# Redesigning a minibinder against an acyl-CoA thioesterase

The surface covered in this study, on an acyl-CoA thioesterase from Acidobacteriota, consisted of an exposed β-strand, a neighbouring helix and the loops around them. The binder was a 72-residue miniprotein. All structures and outcomes below were computed from models of the interface, not measured.

Target sequence: MRAISCQVRVRYAETDAMGVAYYANYLTWFEVGRCDLLRQLGSSYRDIEHEDQIYLPVIEAHCRYKSPAHYDDVIEIKTTVTHPSRARIRFDYELARLEDRTVVATGSTLHVATTRDGKICKLPKRLTELFA

Starting binder: SDARRRLREARARFNPETGDFTLLLRFEGGRFAYLAFDAREREIRIRFSPRLTAEEKRFHLRKADAELRENR

Here is the predicted structure of the unmutated complex.
């Protein structure tokens, strides 16, 4: 199991009038986490798209909100990756406020490999080995 | 936006007794975006067809955010 963490600081534009982060921002923070995980593993979405000539669109996402995130909180994003089938990748996320270690949200995204024309295809061996 | 022009069907359901919410958008070409909010568990689950564009995803999420705010 590969787990990587990174951090984001909640920006004013990401919060509503009550200072609470919009629900959609958590999905963006998930994206930050998985992009960083790929980079730390020595890859990136750019590499995958240009070198392996596939896309990895999100087909499912789940977010459980446990505690609100507020402007200027620093959120640690802990991301893990698994590869549940020959065509699919799953990322799991745990988001915690760095200052007090409160878990603010958990979630997951499920991705499927597609060709450039949108047909489902198998993950290249390079990627399955990267996630092993 | 281009996402609005490609939209073919929109179904939103809000359950005032539970606070649960769903939003299904269907776009031309059979592409879809679906969101369900479970108020009791405080969970959002989303499904996107593989060919859904980034603009269509953003359009769906913005609509869902607006609806959830109006109903809380």
């Amino acid at each position: 199991m590969r787990a990587i963490s990174c951090q984001v600081r909640v920006r004013y534009a990401e919060t509503d009038a009550m200072g609470v982060a919009y629900y959609a921002n958590y999905l963006t923070w998930f994206e930050v986490g998985r992009c960083d995980l790929l980079r730390q593993l020595g890859s990136s979405y750019r590499d995958i798209e240009h070198e392996d000539q596939i896309y990895l669109p999100v087909i499912e996402a789940h977010c459980r909100y446990k505690s609100p995130a507020h402007y200027d909180d620093v959120i640690e994003i802990k991301t893990t990756v698994t590869h549940p089938s020959r065509a699919r990748i799953r990322f799991d996320y745990e988001l915690a406020r760095l200052e007090d270690r409160t878990v603010v949200a958990t979630g997951s995204t499920l991705h499927v490999a597609t060709t450039r024309d949108g047909k489902i295809c198998k993950l290249p061996k390079r990627l399955t080995e990267l996630f092993a | 936006s281009d996402a609005r022009r490609r939209l073919r069907e929109a179904r939103a359901r809000f359950n005032p007794e539970t606070g649960d919410f769903t939003l299904l958008l269907r776009f031309e070409g059979g592409r879809f975006a679906y969101l369900a909010f479970d108020a009791r568990e405080r969970e959002i689950r989303i499904r996107f067809s593989p060919r859904l564009t980034a603009e269509e995803k953003r359009f769906h999420l913005r609509k869902a955010d607006a609806e959830l705010r109006e109903n809380r």

In the starting model, the binder's fourth strand paired with the target strand running from Ile59 to Tyr65, while its second helix lay near target Tyr22, Tyr23 and Leu27. Every swap was made in the binder, and each mutant was built from and compared with the best design so far, called the reference.

## Mutant 1: D65Q

Asp65, in the binder's second helix, only grazed target Tyr22, Tyr23 and Ala24. With D65Q made, binding was predicted to be poorer. The mutant could not be placed reliably, so its contacts offered no explanation, although glutamine's extra length or lack of charge may have mattered.

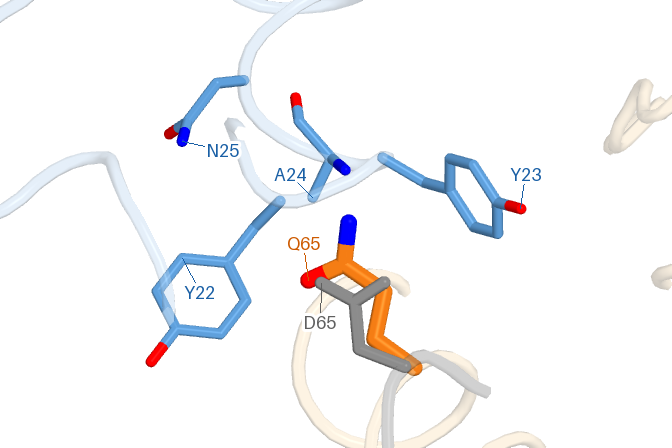
D65Q overlaid on the reference pose by target Tyr22, Tyr23, Ala24 and Asn25, with the old side chain gray, the new one orange and target residues blue. The close-ups each come from a single predicted structure, whose polar contacts are dashed; some don't hold up in repeat predictions, and the text doesn't count them.

## Mutant 2: F37D/R51Y

Phe37, in the binder's third strand, had no lasting target contact, while loop residue Arg51 hydrogen-bonded to the backbone of target Asp117 and rested against Gly118. With F37D/R51Y installed, the design was modelled as a far inferior binder. No dependable pose emerged, and the effects of the two swaps could not be separated.

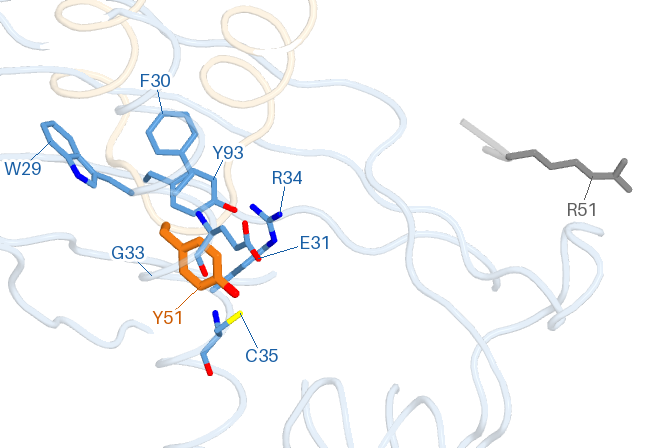
R51Y overlaid on the reference pose, with target residues including Trp29, Phe30, Arg34 and Tyr93.

## Mutant 3: E41D/R72L

The binder's loop residues Glu41 and Arg72 formed salt bridges with target Arg64 and Asp16, respectively. E41D/R72L yielded a binder expected to grip about as firmly as the reference, and it was not kept. Both bridges disappeared, as did the packing of binder Leu61 and Leu68, while binder Phe37 met target Tyr23. Either the lost contacts contributed little or the new one compensated.

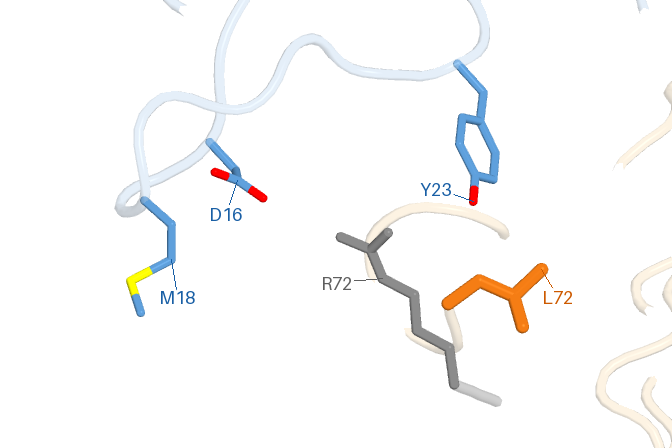
R72L with target Asp16, Met18 and Tyr23.

## Mutant 4: I44M

Ile44, in the binder's fourth strand, shared backbone hydrogen bonding with target Cys63 and leaned against Tyr65. The predicted effect of I44M on binding was positive, and this mutant became the reference. Met44 kept those contacts, while binder Phe37 now met target Tyr23 and Tyr65, and binder Arg42 also settled against Tyr65. Flexible, unbranched methionine probably let its neighbours fit more closely around the aromatic rings.

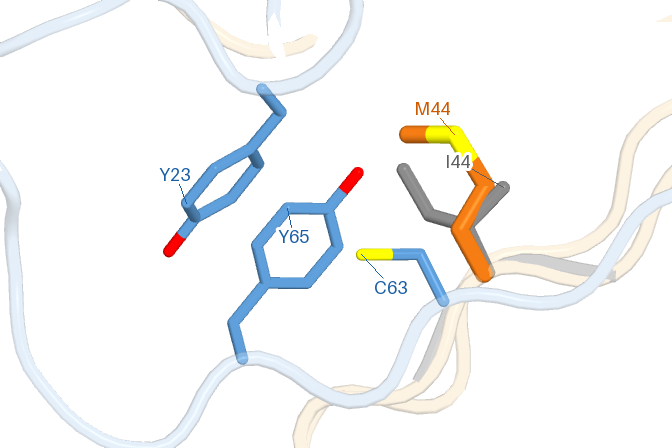
I44M with target Tyr23, Cys63 and Tyr65.

## Mutant 5: P50I

Pro50, in the loop after the binder's fourth strand, touched target Ile59 and Val112. There was reason to expect that P50I made binding stronger, and it was carried forward. Ile50 lay against target Val112 and Ile120, and binder Arg51 regained its hydrogen bond to the target's Asp117 backbone. A larger aliphatic side chain and a freer backbone may have suited this hydrophobic patch.

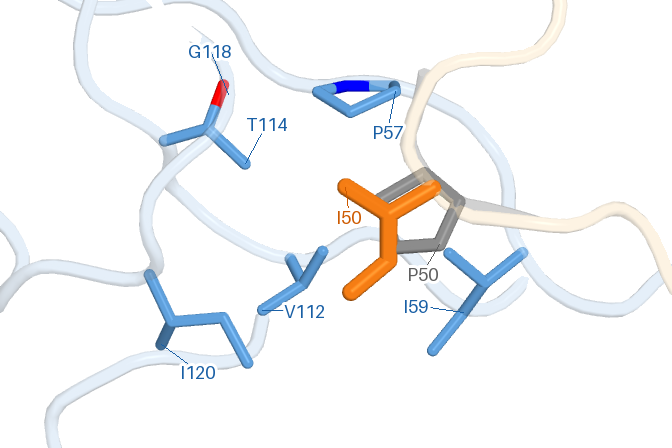
P50I with target residues including Ile59, Val112, Gly118 and Ile120.

## Mutant 6: D2E/I46V

Asp2, in the binder's first helix, had no regular target partner, whereas Ile46 in the fourth strand met target Ala61 through both packing and backbone hydrogen bonding. Built from the reference, D2E/I46V was computed to be the stronger binder and replaced it. Val46 kept the backbone pairing but lost the packing, Glu2 stayed out of contact, and binder Glu43 recovered a hydrogen bond to target His62. The smaller valine may have eased the strands together, though neither swap was tested alone.

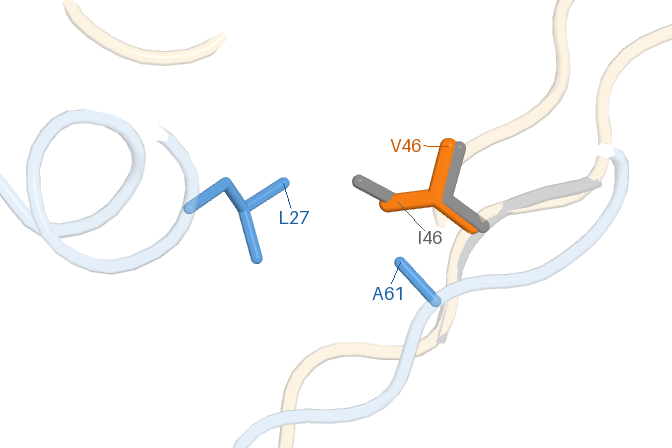
I46V with target Leu27 and Ala61.

## Mutant 7: D20N/D65Q

Asp20, in the binder's second strand, made no stable target contact. Binder Asp65 by now nestled against target Tyr22 and Ala24 and hydrogen-bonded to the backbone of Tyr23 and Ala24. Once D20N/D65Q was made, binding was predicted to be much poorer. The binder adopted another pose, with neither new residue engaged, suggesting that its helix had lost an anchor.

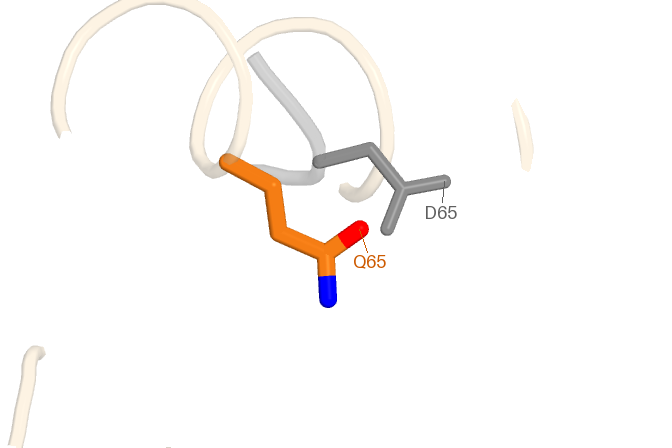
D65Q with the reference binder overlaid on the mutant's pose and no target residue near enough to draw.

## Mutant 8: D65Q

Here binder Asp65, with its hold on target Tyr22, Tyr23 and Ala24, was replaced alone. With D65Q installed, the design was expected to prove a greatly inferior binder. The pose changed again and Gln65 lost touch with the target, so the previous result had not required D20N. Aspartate's short, charged side chain probably suited the backbone NH groups exposed at the start of the target helix.

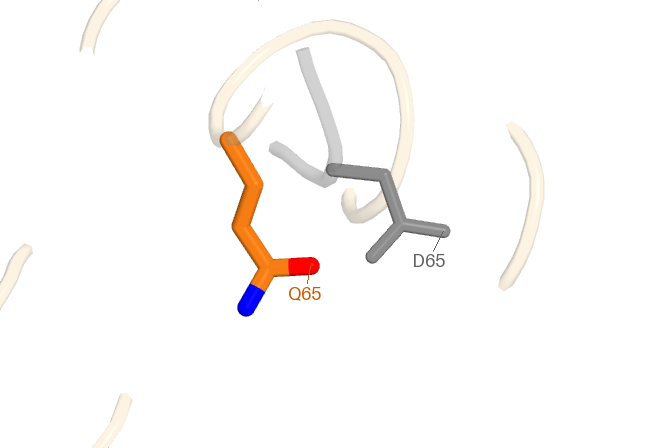
D65Q, with the reference superimposed on the mutant's pose and no target residue in drawing range.

## Mutant 9: R4E

Arg4, in the binder's first helix, had no persistent contact with the target. R4E yielded a binder predicted to grip about as firmly, and the reference stood. Glu4 found no partner either, so the charge reversal was presumably too remote to matter.

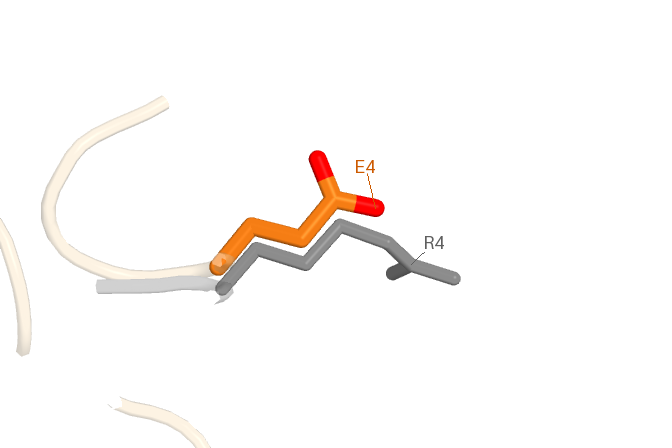
R4E, with no target residue near enough to draw.

## Mutant 10: H60T/D65Q

In the binder's second helix, His60 lacked a steady partner, while Asp65 engaged target Tyr22, Tyr23 and Ala24. The computed effect of H60T/D65Q on binding was negative. Thr60 made no contact, and this time Gln65 retained the backbone hydrogen bonds and the contact with Tyr22. However, neither it nor binder Leu61 still packed against target Ala24, suggesting that glutamine could bond here only at the cost of a snug fit.

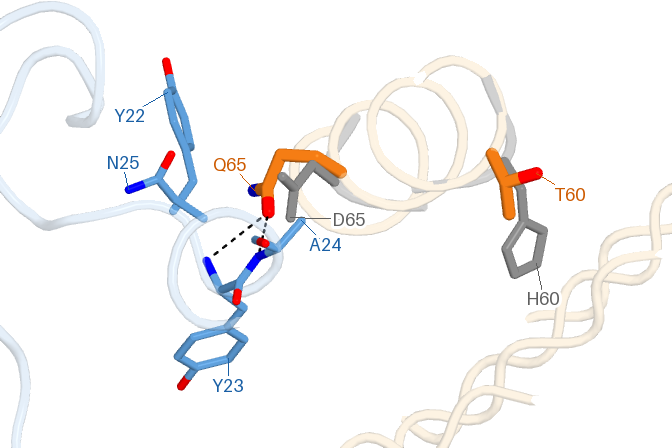
H60T/D65Q with target Tyr22, Tyr23, Ala24 and Asn25.

## Mutant 11: E43A/F48L

In the binder's fourth strand, Glu43 lay against target His62 and Arg64, hydrogen-bonding to the first and forming a salt bridge with the second. Binder Phe48 covered target Val58 and paired with the backbone of Ile59. The models gave reason to expect that E43A/F48L made binding far weaker. No trustworthy pose was found. Losing the polar contacts, the aromatic ring or both could have been responsible.

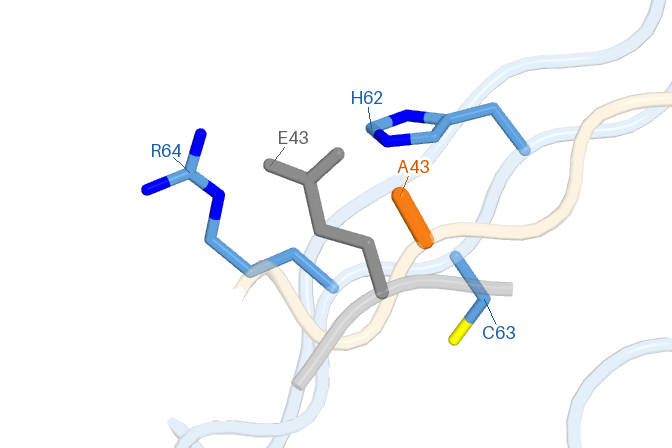
E43A overlaid on the reference pose, with target His62, Cys63 and Arg64.

## Mutant 12: E41G/D65E

Binder Glu41 now only brushed target Arg64, while binder Asp65 held the start of the target helix. The E41G/D65E mutant was modelled as by far the weaker binder. It sat differently, with neither new residue in steady contact. Because glutamate kept the charge, side-chain length may have mattered at position 65, although glycine could also have loosened the loop.

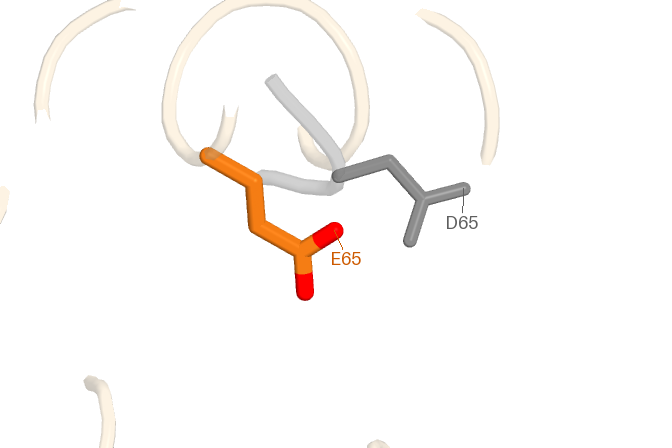
D65E with the reference overlaid on the mutant's pose and no target residue close enough to show.

## Mutant 13: M44P/I50P

Binder Met44 touched target Tyr23 and Tyr65 and paired with the Cys63 backbone, while binder Ile50 covered target Val112 and Ile120. With M44P/I50P made, binding was expected to be much poorer. The pose changed and neither proline engaged the target. Proline has no backbone NH and plausibly disrupted strand pairing at position 44, while I50P undid an earlier gain.

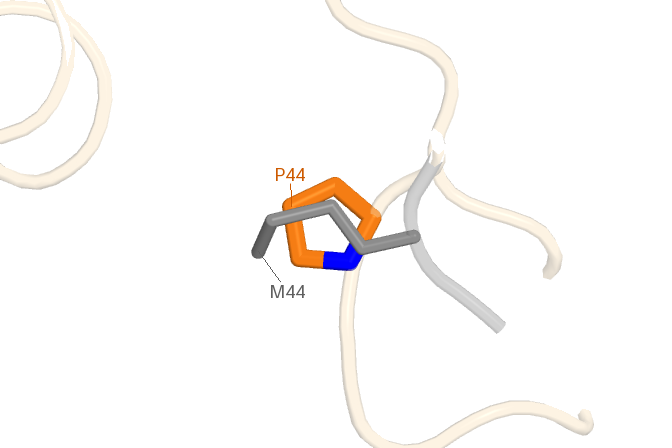
M44P with the reference superimposed on the mutant's pose and no target residue near enough to draw.

## Mutant 14: L61K/L68I

On the binder's second helix, Leu61 rested against target Ala24 and Leu27, and Leu68 against target Tyr23. With L61K/L68I installed, the design was predicted to be a far inferior binder. Its placement was too uncertain to assign contacts. Lysine's charge would suit that nonpolar patch poorly, and β-branched isoleucine favors helices less than leucine, so either swap may have contributed.

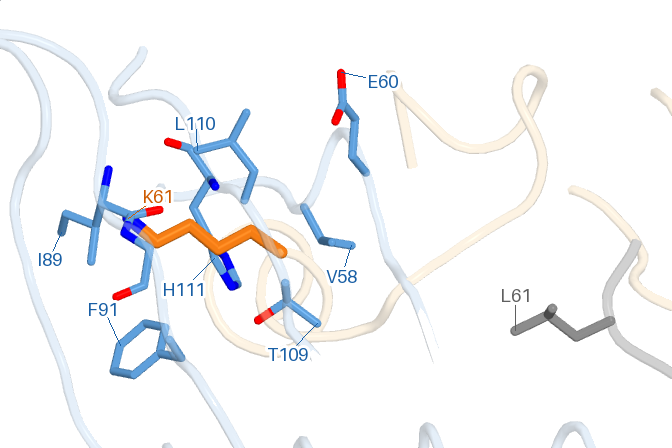
L61K overlaid on the reference pose, with target residues including Val58, Glu60, Arg90 and His111.

## Mutant 15: E43Q/R47K

Along the binder's fourth strand, Glu43 bonded to target His62 and Arg64, and Arg47 formed a salt bridge with target Glu60. E43Q/R47K yielded a binder computed to grip much less firmly. Gln43 still touched and hydrogen-bonded to His62 and Arg64, and Lys47 still touched Glu60, but both salt bridges were gone. Charge pairing across the strands therefore seemed important, though each swap's share was unknown.

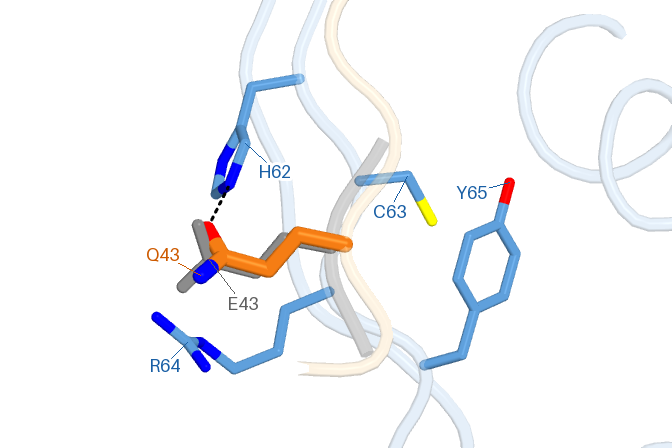
E43Q with target His62, Cys63, Arg64 and Tyr65.

## Mutant 16: R51N

The binder's loop residue Arg51 lay against target Gly118. The predicted effect of R51N on binding was negative. Asn51 scarcely reached Gly118, probably because its side chain was too short to lie across the target loop.

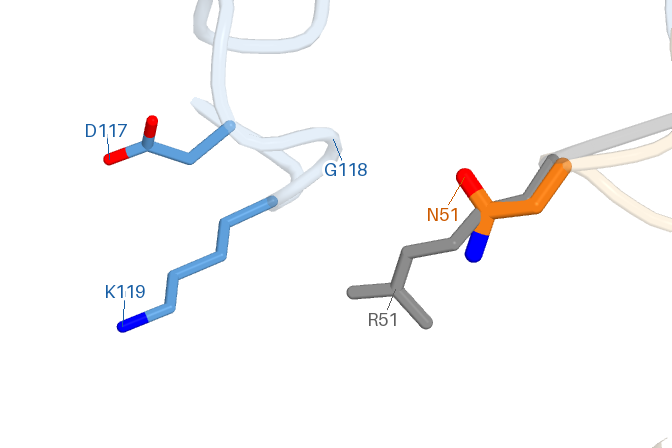
R51N with target Asp117, Gly118 and Lys119.

## Mutant 17: E43F

Binder Glu43, the partner of target His62 and Arg64, was replaced alone. There was reason to expect that E43F made binding far weaker. The binder took a different pose in which Phe43 had no lasting contact. A bulky, nonpolar ring presumably could not stand in for glutamate's hydrogen bond and salt bridge.

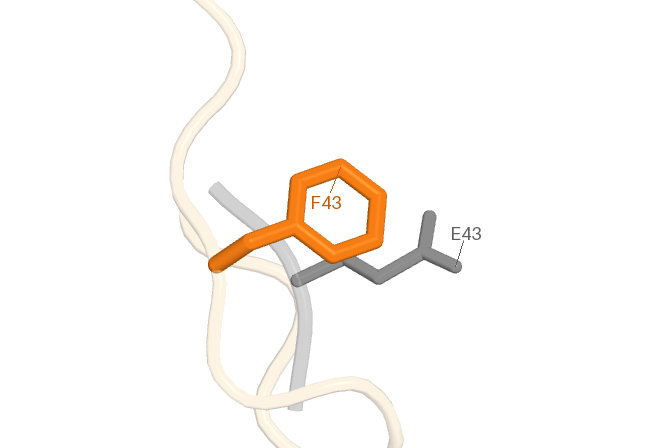
E43F with the reference overlaid on the mutant's pose and no target residue in drawing range.

## The final design and what the target favors

The best design was mutant 6, carrying D2E/I44M/I46V/P50I. It was predicted to bind far better than the starting design, and its interface was modelled with confidence.

Final binder: SEARRRLREARARFNPETGDFTLLLRFEGGRFAYLAFDAREREMRVRFSIRLTAEEKRFHLRKADAELRENR

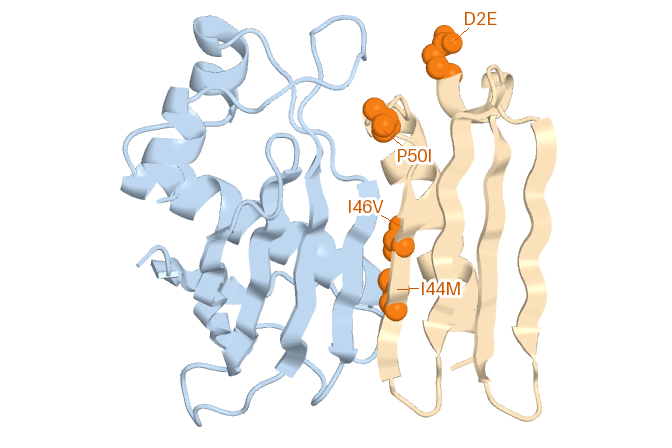
The final complex, with the target pale blue, the binder pale orange and side chains that differ from the start as orange spheres.

The predictions favored a binder strand, residues 42 to 48, paired with the target's backbone and matched to its charges, with Glu43 facing target His62 and Arg64, and Arg47 facing target Glu60. They preferred flexible, hydrophobic Met44 beside target Tyr23 and Tyr65, aliphatic Ile50 over target Val112 and Ile120, and long Arg51 against target Gly118. On the binder's helix they favored short, acidic Asp65 at the start of the target helix. The best model also had nonpolar binder residues at 37, 46, 48, 61 and 68, although none was varied alone.

The predictions argued against lengthening binder Asp65, shortening Arg51 or making Glu43 aromatic. Less directly, paired swaps warned against proline in the pairing strand, charge at binder positions 37 and 61, and even conservative changes that removed the salt bridges between the strands.